The target was a PemK/MazF family toxin from a type II toxin-antitoxin system of Campylobacter helveticus.

Target sequence: MMVLSNEICKGDIYLIQFDPTIGDEIAKTRPAVILDNNYSNLELRIVVPITSWQDKFETWDWMLKLNANTLNGLAKDSAINCYQIKSISLERFVKKIGVVNPHTLKMINLIITSILLILFRS

The site combined a stretch from Lys56 to Leu64, containing acidic residues and two tryptophans, with nearby Tyr83 and a largely hydrophobic helical surface from Met107 to Arg121. The binder was a nanobody, numbered sequentially along its chain rather than by an antibody scheme.

Starting nanobody: QVQLQESGGGLVQAGGSLRLSCAASGRTASDYSMGWFRQAPGKEREFVAAILRILGRTKYVDSVKGRFTISRDNSKNTVYLEMNSLKPEDTAVYYCGAWDILTPGAYETGENVYWGQGTQVTVSS

The predicted pose of the binder on its target:
Amino acid sequence: MMVLSNEICKGDIYLIQFDPTIGDEIAKTRPAVILDNNYSNLELRIVVPITSWQDKFETWDWMLKLNANTLNGLAKDSAINCYQIKSISLERFVKKIGVVNPHTLKMINLIITSILLILFRS
Amino acid sequence: QVQLQESGGGLVQAGGSLRLSCAASGRTASDYSMGWFRQAPGKEREFVAAILRILGRTKYVDSVKGRFTISRDNSKNTVYLEMNSLKPEDTAVYYCGAWDILTPGAYETGENVYWGQGTQVTVSS
């Protein structure tokens, strides 16, 4: 079943096929948070992928913990990897599994903007 | 590129409290995650506590959990370690460390950590 462009909203979580990839790019089919609405006619979306939580991520500033719940559709506690932000084709979208709450989306934005601001000043 | 100055160490009786301070200065001093480490005589330096730069997430070694609290005052680029219920085994030189947010393993290995000169904490029985 094809995912329709007008169904994808900011804050949705979709399963996305990230392969093929190169190097340290995140790979496999994984959930990801959608960060933008389609304000253009481009068949692209800005996303941040989700991976399973690991205790080492407690000290990683770009890993936002996201506990599984009925709204987000996750099977286990997870990490939103804000460093792996990317623009991807709608052809990579598999299906919607849930949504994040507005607070989580605000925290994702804070992390991304903080990383960019710090890197710019370095 | 960051200079660290610890203060607040001293001699205290078991069960007592101390507050350590670490002031960061220099170009981009506000951009680092920071933490505390300690080294007892004849032992290797060990991790005590960290506070991350962006969300302020904290982490503690199990032996100090519930007794020590790390905090940060961003307006002064200063990190504090509030140490309560001190024990003789907490006796050590306490070092402040700072590391780049993009090197998340640095606090575990000590690699790519900027170090202060240390402050002595002695807990008598």

All structures here were modeled, so every effect on binding is a prediction, not a measurement. Each step made one swap in the parent, the best design up to that point, and was judged against it.

## Step 1: Y107Q

Tyr107, in the binder's CDR3, rested against the target's Thr59. Replacing it with glutamine was expected to reduce affinity, and the parent stayed. Gln107 kept the contact and added a hydrogen bond to Thr59, which perhaps did not repay the cost of ordering a flexible side chain.

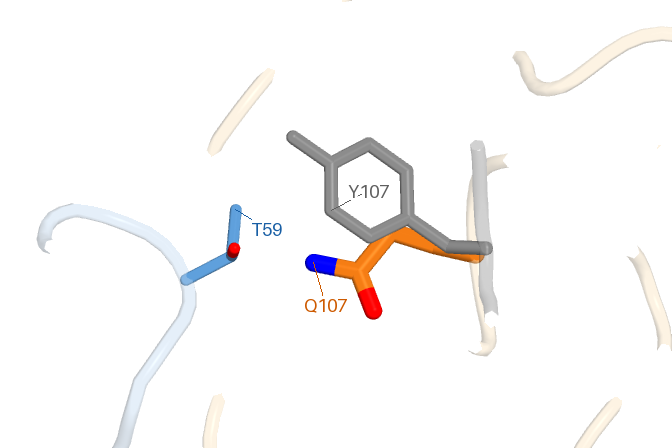
Y107Q beside Thr59, with the old side chain in gray, the new one in orange and target residues in blue. In every panel, a dashed line is a polar contact in that particular model; the text counts only contacts that most of the models share.

## Step 2: L52R

Leu52 in CDR2 lay against the target's Thr59 and Asp61. Arginine here was expected to reduce affinity and was dropped. The complex could not be modeled reliably. Despite the acids nearby, a long charged side chain may have fitted poorly where leucine sat.

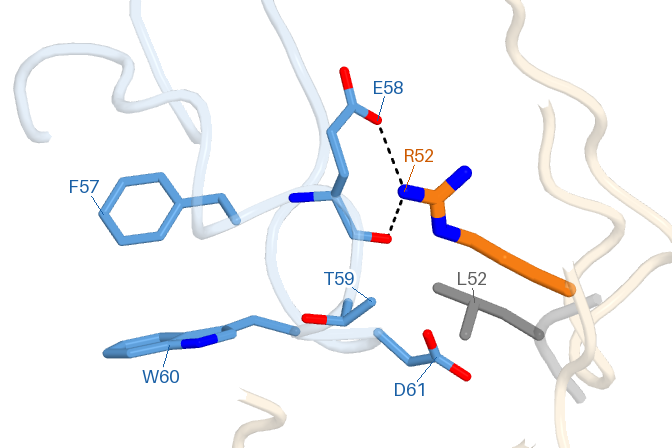
L52R with the target's Phe57 through Asp61.

## Step 3: P104H

Pro104 in CDR3 touched the target's Trp60 and Trp62. The swap to histidine, expected to reduce affinity, was set aside. His104 still met both tryptophans, and the binder's Leu55 gained a backbone hydrogen bond to target Asp61, but Ser33 and Ile101 lost their contacts with that aspartate. Accommodating the larger ring may have disturbed the neighboring loops.

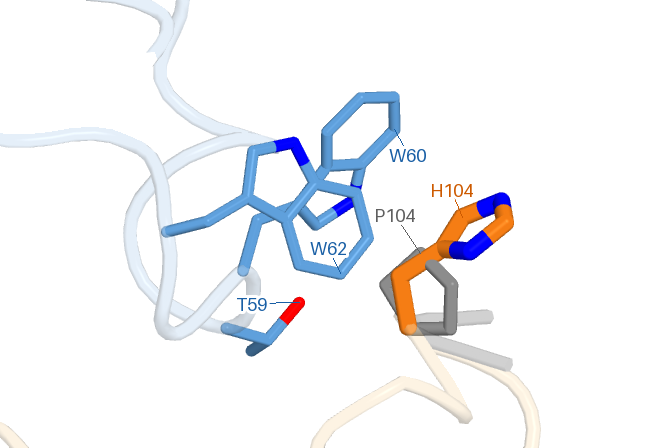
P104H with the target's Thr59, Trp60 and Trp62.

## Step 4: I54N

Ile54 in CDR2 contacted the target's Asp61, Ile111 and Ser114, and made a backbone hydrogen bond to Asp61. With asparagine in its place, affinity was expected to fall sharply, so isoleucine remained. No dependable binding arrangement emerged, probably because a polar amide suited the hydrophobic helix face poorly.

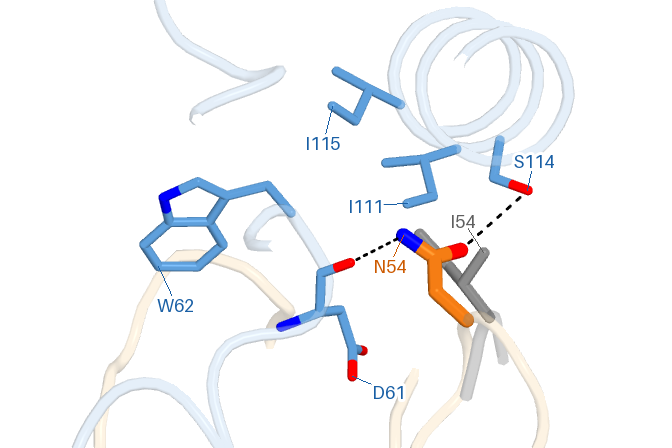
I54N with the target's Asp61, Trp62, Ile111, Ser114 and Ile115.

## Step 5: Y107F

Phenylalanine removed only the hydroxyl from the binder's Tyr107, which leaned on target Thr59. This was expected to leave affinity about unchanged, and the parent was retained. Phe107 made the same contact, suggesting that the hydroxyl had contributed little.

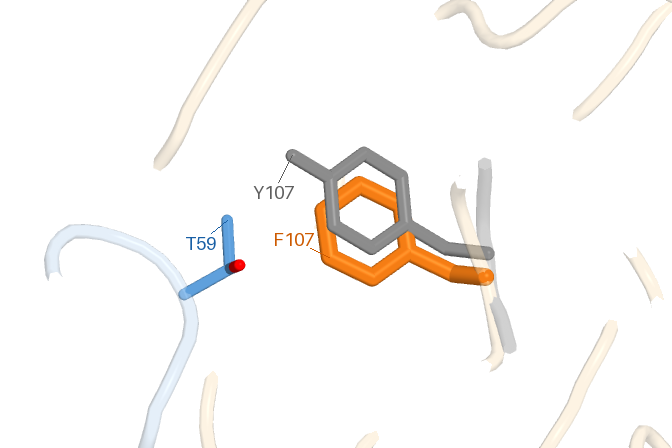
Y107F beside the target's Thr59.

## Step 6: I101K

Ile101 in CDR3 sat against the target's Asp61 and Ile118. Lysine was expected to reduce affinity and was not kept. Its placement in the complex was uncertain, but burying a charge beside the helix plausibly cost more than attraction to Asp61 could return.

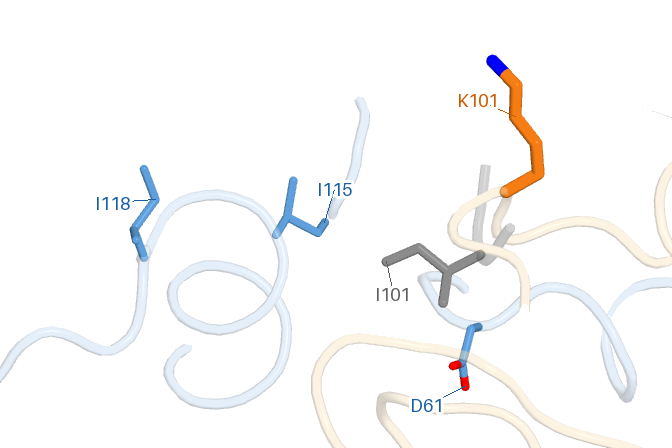
I101K with the target's Asp61, Ile115 and Ile118.

## Step 7: S33N

Ser33 in CDR1 hydrogen-bonded to the target's Asp61. Asparagine was expected to enhance affinity, and this design became the parent. Asn33 kept the bond, perhaps with better reach. Elsewhere, the binder's Leu55 met target Leu110 and Lys59 settled against Glu58, while Arg57 let go of target Phe57 and Glu58. The benefit may have come partly from this rearrangement.

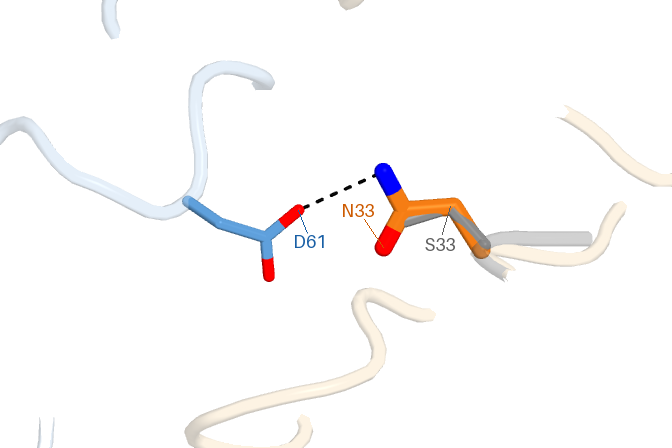
S33N beside the target's Asp61.

## Step 8: L102V

Leu102 in CDR3 nestled among the target's Trp62, Tyr83 and Leu119. Shortening it to valine was expected to reduce affinity greatly, and leucine stayed. Modeling gave no trustworthy complex. Valine, though hydrophobic, probably could not reach far enough into this cluster.

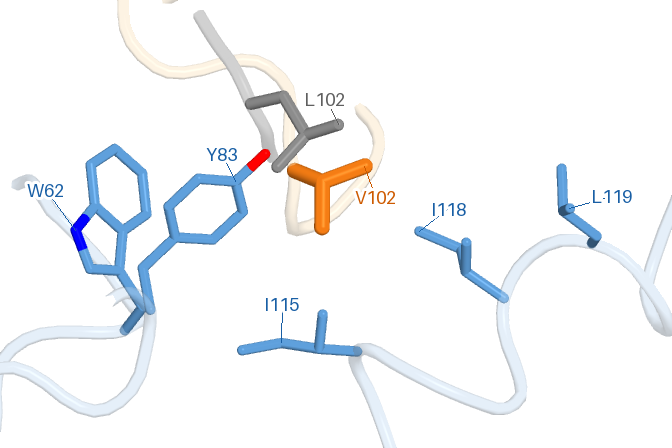
L102V with the target's Trp62, Tyr83, Ile115, Ile118 and Leu119.

## Step 9: Y107T

The binder's Tyr107, still against target Thr59, was changed to threonine. Expected to enhance affinity, the swap joined S33N in the parent. Thr107 both touched and hydrogen-bonded to Thr59. The binder's Leu102 gained a backbone hydrogen bond to target Asp61 and contact with Ile115, while Arg53 and Ile54 lost their backbone bonds to Asp61 and Leu52 drew away from it. Glutamine had also bonded to Thr59, so threonine's advantage may have been its short, less flexible shape.

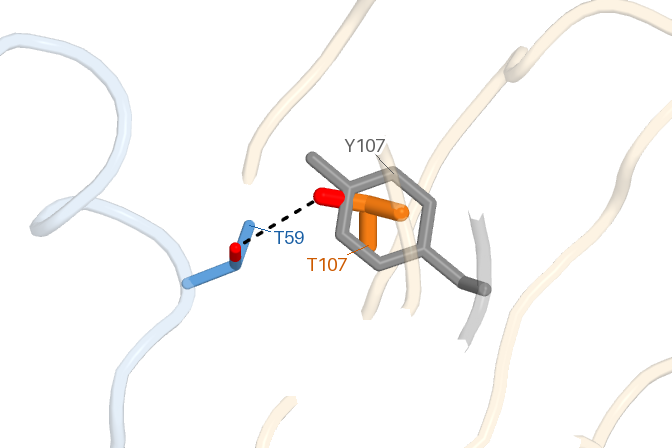
Y107T beside the target's Thr59.

## Step 10: T107F

Phenylalanine next replaced the binder's Thr107, the hydrogen-bonding partner of target Thr59. Affinity was expected to decline, so threonine was retained. Phe107 touched Thr59 without bonding to it, and Leu102 lost its recent gains, although some CDR2 contacts returned. Phenylalanine had matched tyrosine earlier, so this was consistent with threonine suiting the spot better than either ring.

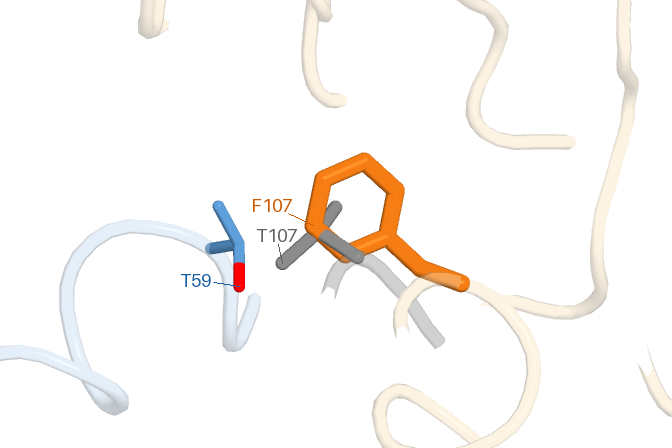
T107F beside the target's Thr59.

## Step 11: R57L

Arg57 in CDR2 hydrogen-bonded to the backbone of the target's Asp61 and Met63. Leucine was expected to reduce affinity severely and was discarded. The binder's position became uncertain, likely because leucine's side chain has no donors for backbone carbonyls.

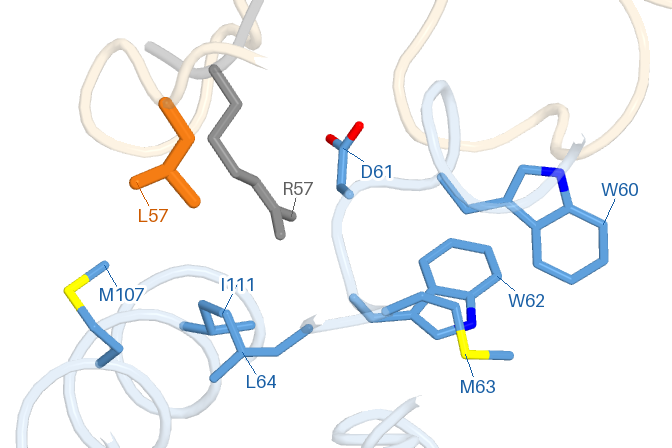
R57L with the target's Trp60 through Leu64, Met107 and Ile111.

## Step 12: R57K

Lysine preserved the charge of the binder's Arg57, which gripped the target backbone at Asp61 and Met63. This swap was expected to reduce affinity, leaving the parent in place. Lys57 only grazed target Leu64 and Lys65. The binder's Leu52 regained contact with Asp61, but Leu102 lost its hold on Asp61 and Ile115. Charge alone seemed insufficient: arginine's broad guanidinium group can bridge carbonyls more readily.

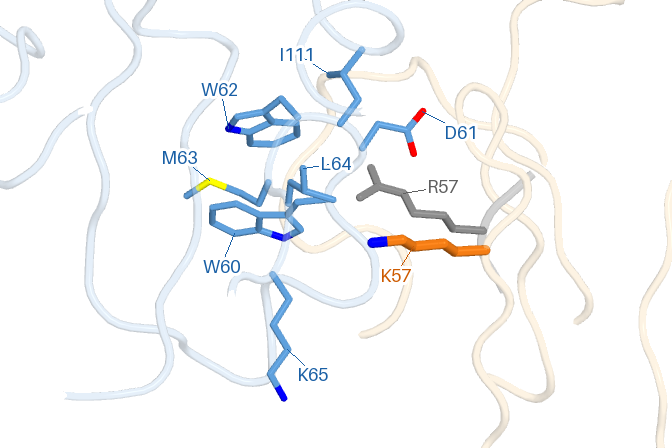
R57K with the target's Trp60 through Lys65 and Ile111.

## Step 13: P104K

The binder's Pro104, against target Trp60 and Trp62, was swapped for lysine. The change was expected to enhance affinity and was carried forward. Lys104 touched both rings, the binder's Glu108 gained a hydrogen bond to Trp60, and Leu52 returned to Asp61. A flexible, positively charged chain may lie along tryptophans more comfortably than histidine's ring, though histidine was tried in an earlier parent.

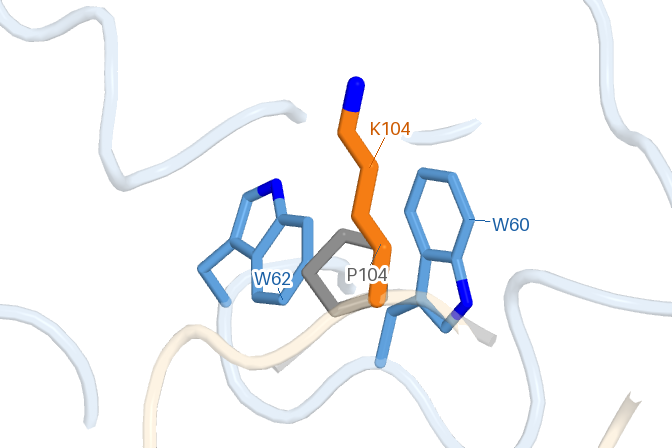
P104K with the target's Trp60 and Trp62.

## Step 14: I101L

The binder's Ile101 now touched the target's Asp61, Ile115 and Ile118. Its isomer leucine was expected to reduce affinity substantially and was not adopted. Leu101 reached only Ile118. The binder's Arg53 and Ile54 also lost helix contacts, and Lys59 lost its salt bridge to target Glu58. Together with the lysine result, this suggested that both hydrophobicity and branching shape mattered.

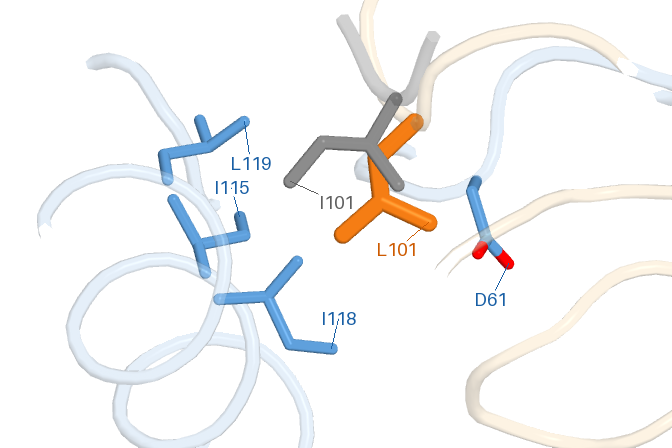
I101L with the target's Asp61, Ile115, Ile118 and Leu119.

## Step 15: D100F

Asp100 in CDR3 only brushed the target's Asp61. Phenylalanine was expected to reduce affinity by a wide margin, so the parent stood. Phe100 reached target Leu119 and Phe120, but the binder shifted. CDR2 gained backbone hydrogen bonds to Asp61, while Asn33 lost its bond there and Asp31 left target Ile118 and Arg121. The new hydrophobic contacts apparently did not compensate for displacing CDR1.

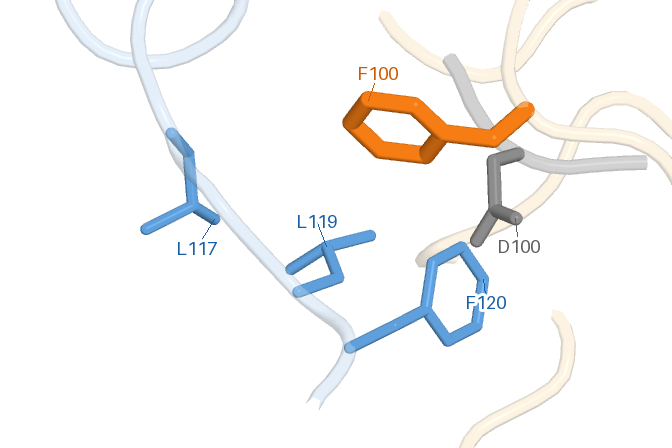
D100F with the target's Leu117, Leu119 and Phe120, the old binder overlaid on the new pose.

## What the target wants

The best design carried S33N, Y107T and P104K. It had a confidently modeled interface and was expected to have far higher affinity than the starting nanobody.

Final nanobody: QVQLQESGGGLVQAGGSLRLSCAASGRTASDYNMGWFRQAPGKEREFVAAILRILGRTKYVDSVKGRFTISRDNSKNTVYLEMNSLKPEDTAVYYCGAWDILTKGATETGENVYWGQGTQVTVSS

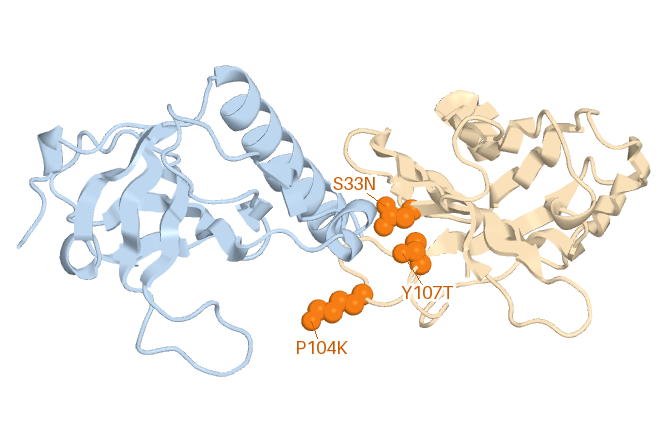
The final complex, with the target in pale blue, the binder in pale orange and side chains that differ from the start as orange spheres.

The predictions favored closely fitting hydrophobic side chains against the target's helix and adjoining aromatics: isoleucine at binder positions 54 and 101, and leucine at 102, with Leu52 against target Thr59 and Asp61. Around that core they favored specific polar partners: Asn33 for target Asp61, Arg57 for the backbone of Asp61 and Met63, and compact Thr107 for Thr59. Lysine at 104 suited the target's tryptophan pair. The binder's Leu55 also covered the helix, and Asp31 and Lys59 formed salt bridges to target Arg121 and Glu58, although these three positions were never varied.

The predictions disfavored charged or polar replacements at 52, 54 and 101, histidine at 104, glutamine or an aromatic ring at 107, and a bulky ring at 100. Even conservative swaps at 57, 101 and 102 were expected to reduce affinity, so at those positions exact shape appeared to matter as well as chemical class.